Client: The target is a DUF306 domain-containing protein from Cyanophyceae, possibly a single domain of it: MKALLRNSIGMISAIAFFGTNSASANTMISLSGSWQLANMTAGNSPMPMLPAGDIPLSAEFSDGQIFGSGGCNRFIGGYEAKSGTVKISTLASTFMACEEPIMSQETRFLTALQGAERYEVDQGQLTIFYKTEQGEGVLRFVSQGSQPVPAMW

The starting minibinder is: SEAERILARLERMEREFREDVRLAEEFIERVRAAGDEEAERRARARLEEFKEVFEEDYNKLLEKYERERQ

Structure prediction before any mutation:
């Protein structure tokens, strides 16, 4: 009698469905999305850094998790965002070597992300204000993920 | 739906992770073959940390997915 009930529902779409409708703040929704770095500044540099290389520097924020590419290595970690403030955890990344200027660019980008303190989102642009031991600056991103993207991205 | 969105993200996470690990292991093999023991040690340690963080993030999102589909 008991053994027959497990099949009548097919509830298990066994592949591990779980989620929560946790009411994370609207701030996560406005920060949420896929972003490509357009430039970044350091307080002591007169010129913004413009990304070089074929692989964009990117960050995606979703469900309290950040992930993306620093141009050579991919990275992952956590974030918390509330009312225009953001804190990004220590990022884990692979440790491959690429040529310069890609490696220096990646180091600056990931270091800046880990120093994030505030953010603003306006019309498809994300600005992250960061502070590190070496100074403060700004990361400026443009949106990539606000439109449907074909399945093979 | 929110559940469908999360499932798609879980699938993307798995694909990207497999590729990330593959590339890191190829790099580790190159530095091992070159006899660069320090680079090999660092790359292995970073890859292990990367796997641990991925597993934690994946499992958290999987739990969220399971709650959303109910």

Consultant: Everything I say about structures and binding comes from computational prediction rather than measurement.

Client: Round 1 is R42M/F54I. How does it fare?

Consultant: It is predicted to impair binding severely. In the starting design, the binder's second helix rests Arg42 against target Phe95, while its Phe54 grazes target Ile76. Both replacements are hydrophobic, yet the variant has no reliable placement, and either could be responsible. The starting design remains the current lead.

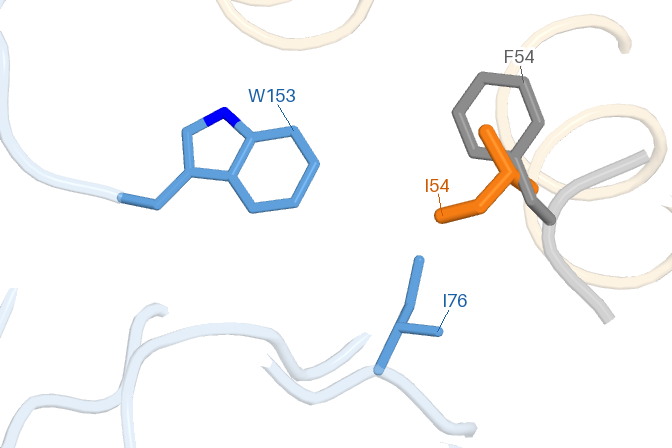
F54I near target Ile76 and Trp153, with the old side chain gray, the new one orange and target residues blue. Each close-up shows one of several predicted models, with close polar atoms joined by dashes; the discussion ignores those that don't recur across predictions.

Client: What about F50Y/R69E in round 2?

Consultant: Predicted affinity is much lower, with no dependable pose. Binder Phe50 nestles among target Phe75, Ile76, Ser93 and Thr94, whereas binder Arg69 has no stable contact. Tyrosine's added hydroxyl may fit poorly there, though the charge reversal could also matter.

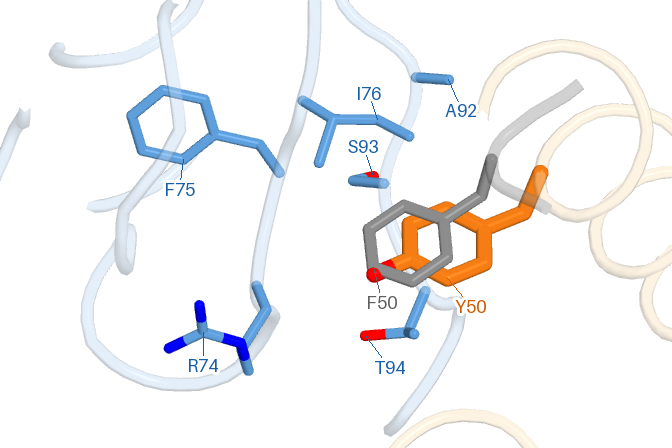
F50Y among target Arg74, Phe75, Ile76, Ala92, Ser93 and Thr94.

Client: Round 3 tries R5Q/A43V.

Consultant: The calculation strongly disfavors it and cannot settle on a pose. Arg5, on the binder's first helix, hydrogen-bonds to target Ser62 and forms a salt bridge with target Asp63, which neutral glutamine cannot replace. Binder Ala43 only brushes target Phe95. The lost charge is a plausible cause, but it is not isolated.

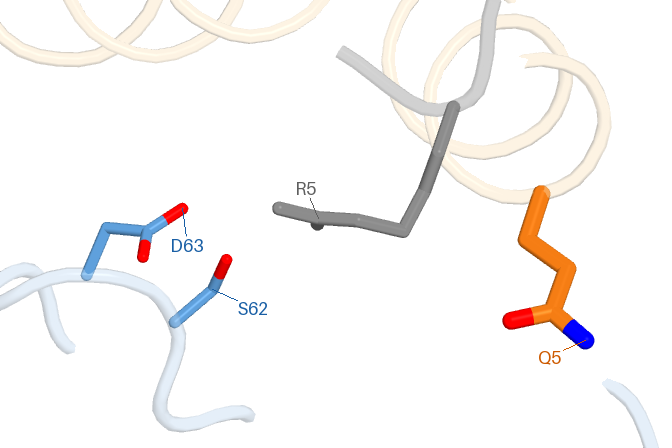
R5Q beside target Ser62 and Asp63.

Client: And R42L/E66L in round 4?

Consultant: It is far inferior by the score. Binder Arg42 lies against target Phe95, and binder Glu66 has no lasting partner. Leucine might seem suited to an aromatic neighbor, but no trustworthy complex emerges to explain the loss.

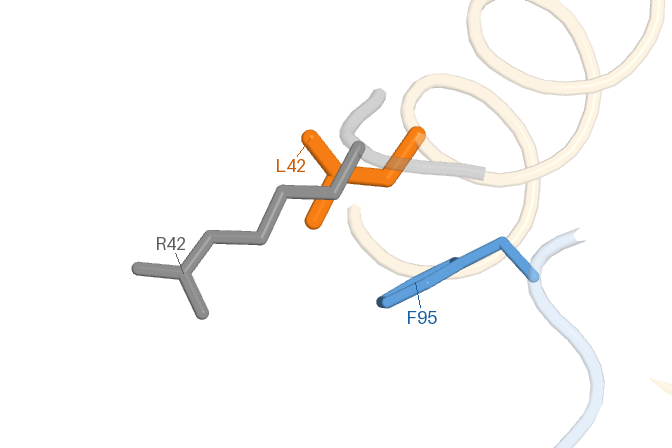
R42L next to target Phe95.

Client: How does V53I/K64M do in round 5?

Consultant: By the model, it is much less likely to bind, and its placement is uncertain. Binder Val53 fits against target Ile76 and Ala92, where isoleucine may be too bulky. Methionine also removes the charge that pairs binder Lys64 with target Asp63.

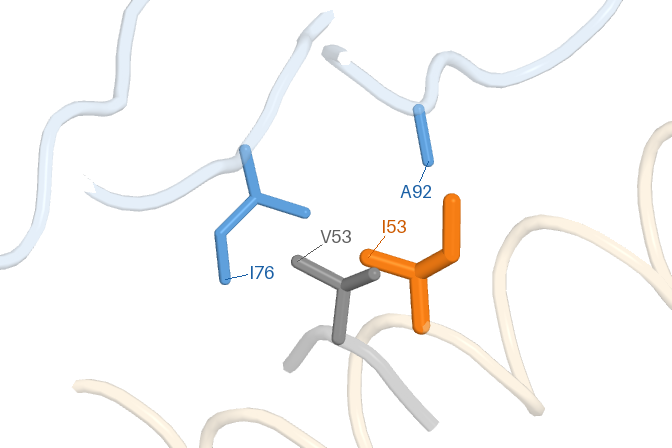
V53I beside target Ile76 and Ala92.

Client: Round 6 is E66Q/E68I.

Consultant: Predicted affinity is lower. Neither position, near the end of the binder's second helix, holds a steady target contact before or after. The pose moves, but the contacts do not explain the decline.

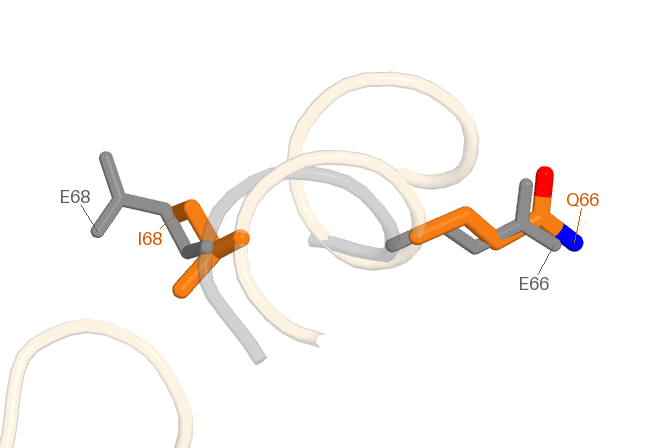
E66Q/E68I, with the old binder laid onto the new pose and no target residue close enough to draw.

Client: What does A43E/E66D do in round 7?

Consultant: It is heavily disfavored by the calculation, leaving no credible pose. Binder Ala43 skims target Phe95, so glutamate could put a charge beside that ring. Binder Glu66 has no stable contact, but aspartate is a poorer helix former and might weaken the binder itself.

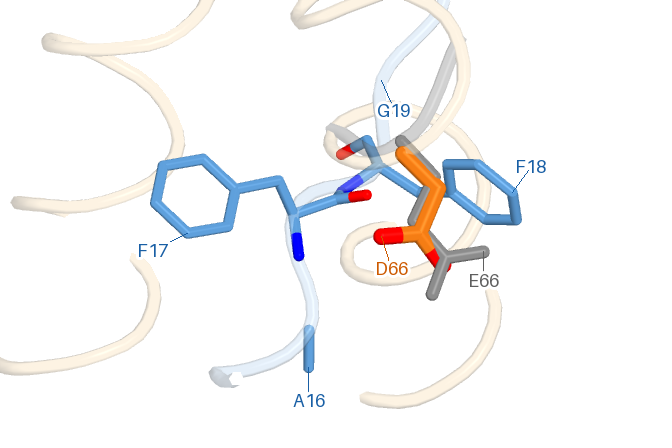
E66D with target Ala16, Phe17, Phe18 and Gly19, the variant laid onto the earlier pose.

Client: Round 8 pairs E2R/F50D.

Consultant: This is predicted to impair binding greatly, and the pose is unresolved. Binder Glu2 sits near the like-charged target Asp63, so arginine looks helpful. However, aspartate replaces binder Phe50's ring with a small charged group beside target Ile76, which probably outweighs any benefit. The starting design is still the current lead.

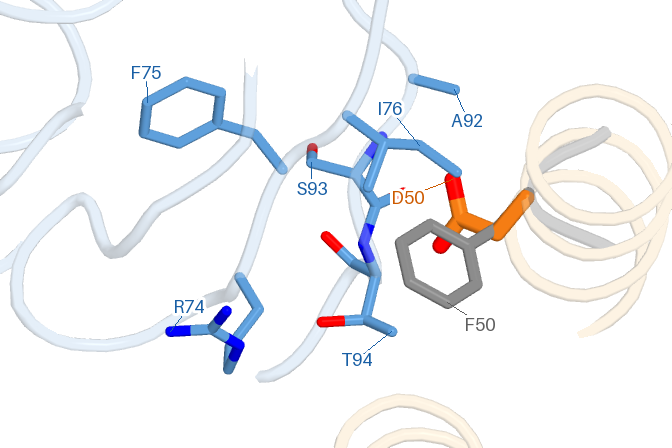
F50D near target Arg74, Phe75, Ile76, Ala92, Ser93 and Thr94, the variant laid onto the earlier pose.

Client: What happens with R41A/D57L in round 9?

Consultant: It is predicted to improve binding greatly and becomes the current lead. Binder Asp57 contacts target Gln65, including a backbone hydrogen bond. Leu57 keeps those interactions and also reaches target Ile76 and Gly77, likely covering that strand surface better than a carboxylate can. The pose shifts, and binder Arg9 loses its hydrogen bond to the backbone of target Ser62. Binder position 41 has no steady contact either way, so leucine is the likelier cause, though both mutations carry forward.

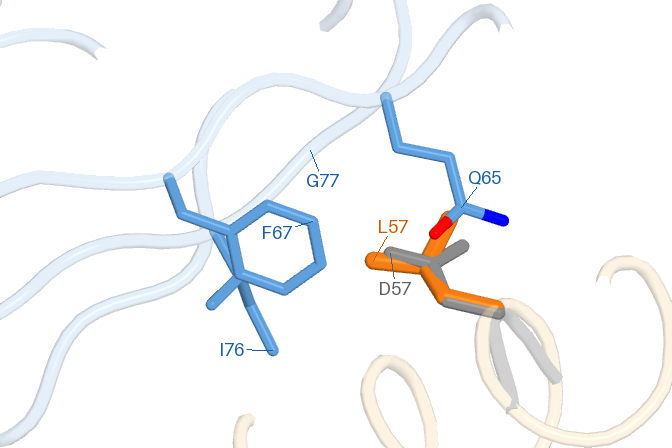
D57L with target Gln65, Phe67, Ile76 and Gly77, the old binder laid onto the new pose.

Client: Round 10 adds V53A/F54N to that design.

Consultant: Against the current lead, it is far inferior by the score. Binder Ala53 keeps target Ile76 but loses valine's contact with Ala92. Binder Asn54 presses on Ile76, which phenylalanine only grazed, but offers a polar group. As the pose shifts, binder Glu16 gains a backbone hydrogen bond with target Arg74, while binder Ala24 and Arg42 leave target Thr94 and Phe95. Reduced hydrophobic coverage may explain the drop.

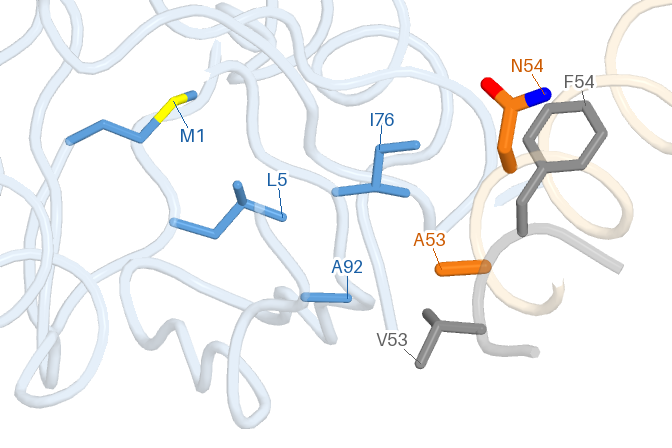
V53A/F54N with target Met1, Leu5, Ile76 and Ala92.

Client: And E2Y/F27D in round 11?

Consultant: Predicted affinity falls sharply. Binder Tyr2 replaces a repulsion with a hydrogen bond to target Asp63. But binder Phe27 covers target Met96 and Ala97, and Asp27 retains only Met96, presumably a poor partner for a charge. The shifted binder also loses Arg5's salt bridge to target Asp63 and Arg42's contact with target Phe95.

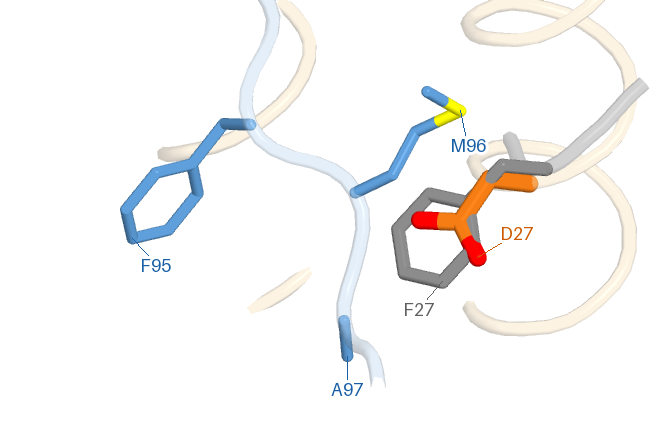
F27D beside target Phe95, Met96 and Ala97.

Client: Round 12 is A24K/N59T.

Consultant: The model makes it much less likely to bind and finds no convincing pose. Binder Ala24 sits against target Thr94, where lysine may lack room. Binder Asn59 has no stable contact, though branched threonine could strain its helix.

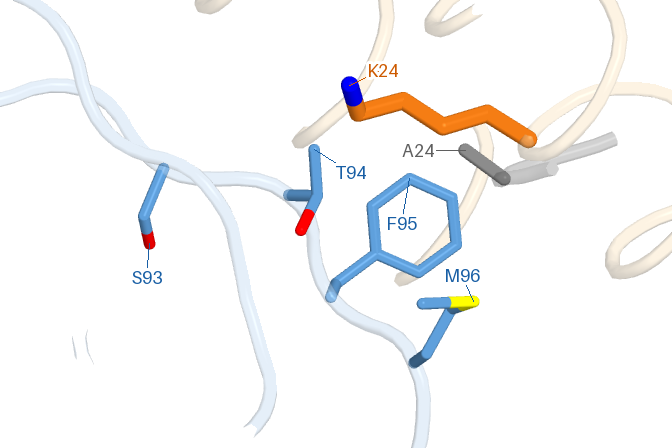
A24K near target Ser93, Thr94, Phe95 and Met96.

Client: How about E2A/A43M in round 13?

Consultant: The calculation strongly disfavors it. Binder Ala2 removes the repulsion with target Asp63, and Met43 engages target Phe95 more fully than alanine. Yet the first helix resettles: binder Asp20 gains target Thr94, and binder Ala24 trades Thr94 for Phe95, which binder Ile28 also meets. Binder Leu23 and Phe27 both lose target Met96, possibly costing more than the new contacts repay.

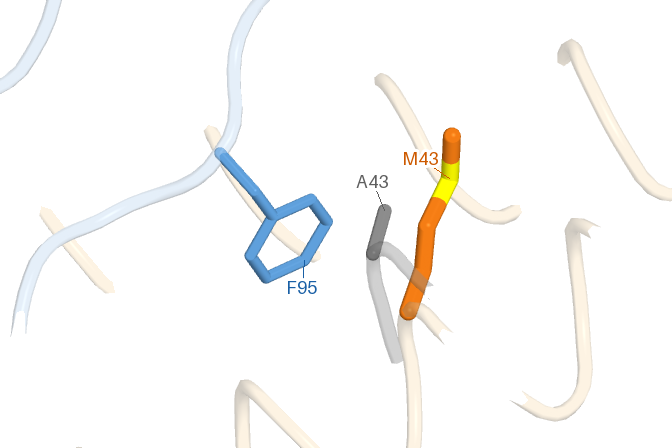
A43M next to target Phe95.

Client: Round 14 tries M13V/D20K.

Consultant: Predicted affinity is far lower, with no reliable placement. Binder Met13 touches target Phe67, which shorter valine may not reach. Binder Asp20 forms a salt bridge with target Arg74, so lysine would likely turn attraction into repulsion.

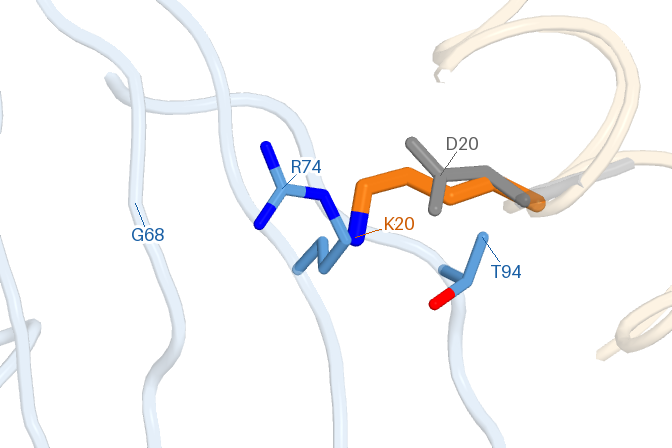
D20K near target Gly68, Arg74 and Thr94, the variant laid onto the earlier pose.

Client: What of E2D/A43V in round 15?

Consultant: It is about level by the score, so the current lead stays. Binder Asp2 no longer sits close to target Asp63, and Val43 brushes target Thr94 as well as Phe95. With a shift in pose, binder Arg42 loses Phe95. Valine's tolerance here points toward R5Q in round 3, although the background differs.

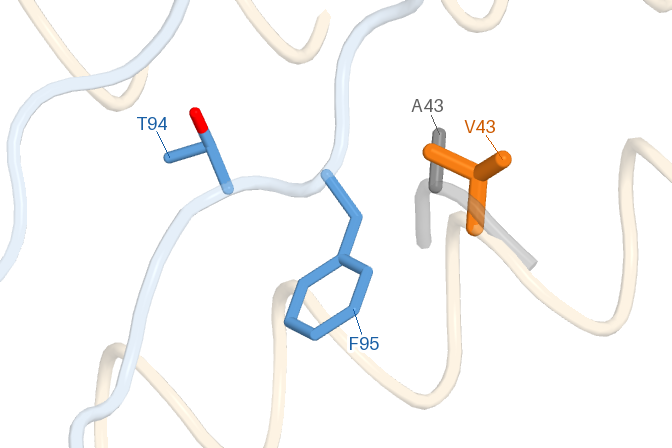
A43V beside target Thr94 and Phe95.

Client: Round 16 is F17L/R67I.

Consultant: It is predicted to impair binding substantially. Binder Leu17 loses phenylalanine's contact with target Met1, and binder position 67 has no steady partner either way. In the shifted pose, binder Arg9, Leu61 and Tyr65 gain contacts with target Ser62, Gln65 and Asp63, respectively. These apparently do not make up for binder Met13 leaving target Phe67 and binder Lys64 losing its salt bridge to Asp63.

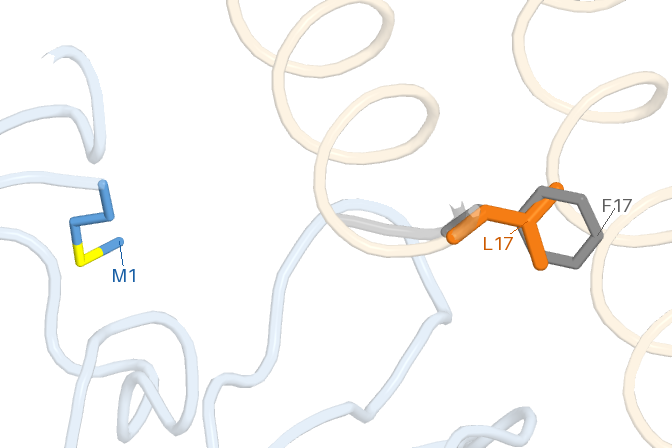
F17L near target Met1.

Client: And R42H/F50G in round 17?

Consultant: By the model, binding is far less likely. The binder adopts a different pose, with His42 away from target Phe95. Binder Phe50 spans target Ile76, Ala92, Ser93 and Thr94, whereas Gly50 merely skims Thr94 and Met96. Glycine probably leaves a gap and loosens the helix.

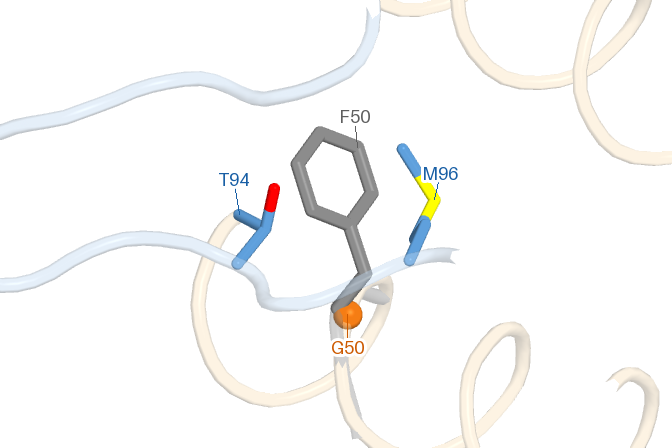
F50G with target Thr94 and Met96, the old binder laid onto the new pose.

Client: Round 18 brings D36M/R46A.

Consultant: Predicted affinity is essentially unchanged, and neither mutation is kept. Binder position 36, in the connecting loop, has no lasting contact before or after. The pose shifts, and binder Ala46 still touches target Phe95, suggesting that arginine's length and charge are dispensable here.

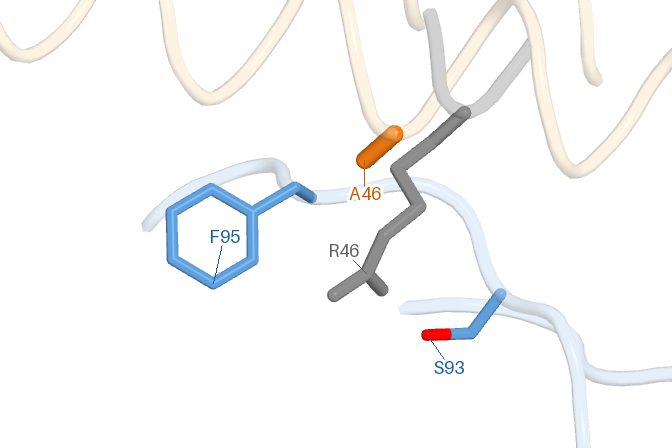
R46A near target Ser93 and Phe95.

Client: What does M13R/R42E do in round 19?

Consultant: It is favored by the calculation and becomes the current lead. Binder Arg13 keeps methionine's contact with target Phe67, and Glu42 keeps arginine's with target Phe95. The pose shifts, bringing binder Phe54 onto Phe67 as binder Arg9 leaves it, and binder Arg5 loses its salt bridge to target Asp63. Arginine can lie favorably against an aromatic ring, but neither mutation can be credited alone.

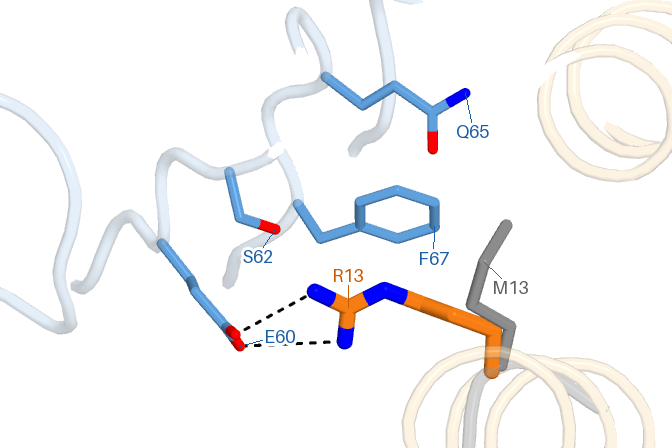
M13R with target Glu60, Ser62, Gln65 and Phe67.

Client: Which design is best overall?

Consultant: The one carrying M13R/R41A/R42E/D57L, which has a confidently modelled interface and much higher predicted affinity than the start: SEAERILARLERREREFREDVRLAEEFIERVRAAGDEEAEAEARARLEEFKEVFEELYNKLLEKYERERQ

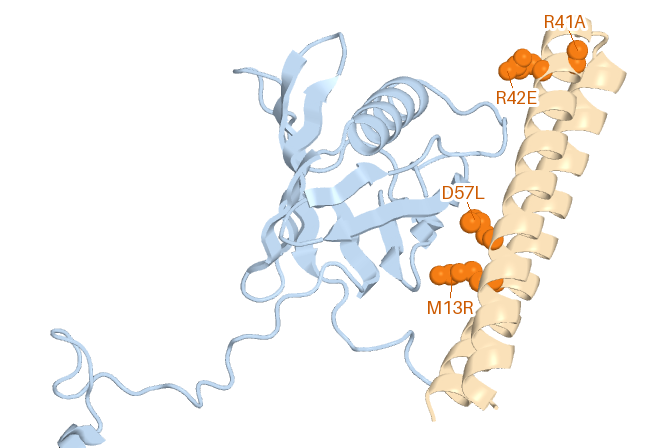
The final complex, with the target pale blue, the binder pale orange and side chains that differ from the start as orange spheres.

Client: So what does this target want from a binder?

Consultant: The predictions favor hydrophobic coverage of its strands and adjoining loop. On the binder's second helix, that means Leu57 over target Gln65, Phe67, Ile76 and Gly77, Phe50 and Val53 around target Ile76 and Ala92, and Phe54 against target Phe67. The first helix supplies small Ala24 at target Thr94, with Leu23 and Phe27 on target Met96.

Around this core, they favor complementary charges: binder Arg9 and Lys64 with target Asp63, binder Arg12 with target Glu60, and binder Glu16 and Asp20 with target Arg74. Binder Arg13 and Glu42 are favored together, while position 46 appears flexible.

Because mutations come in pairs, the cautions are inferences. The predictions argue against replacing binder Phe50, resizing Val53, putting an acid at 27 or lysine at 20 or 24, and adding contacts at the expense of those with target Met96.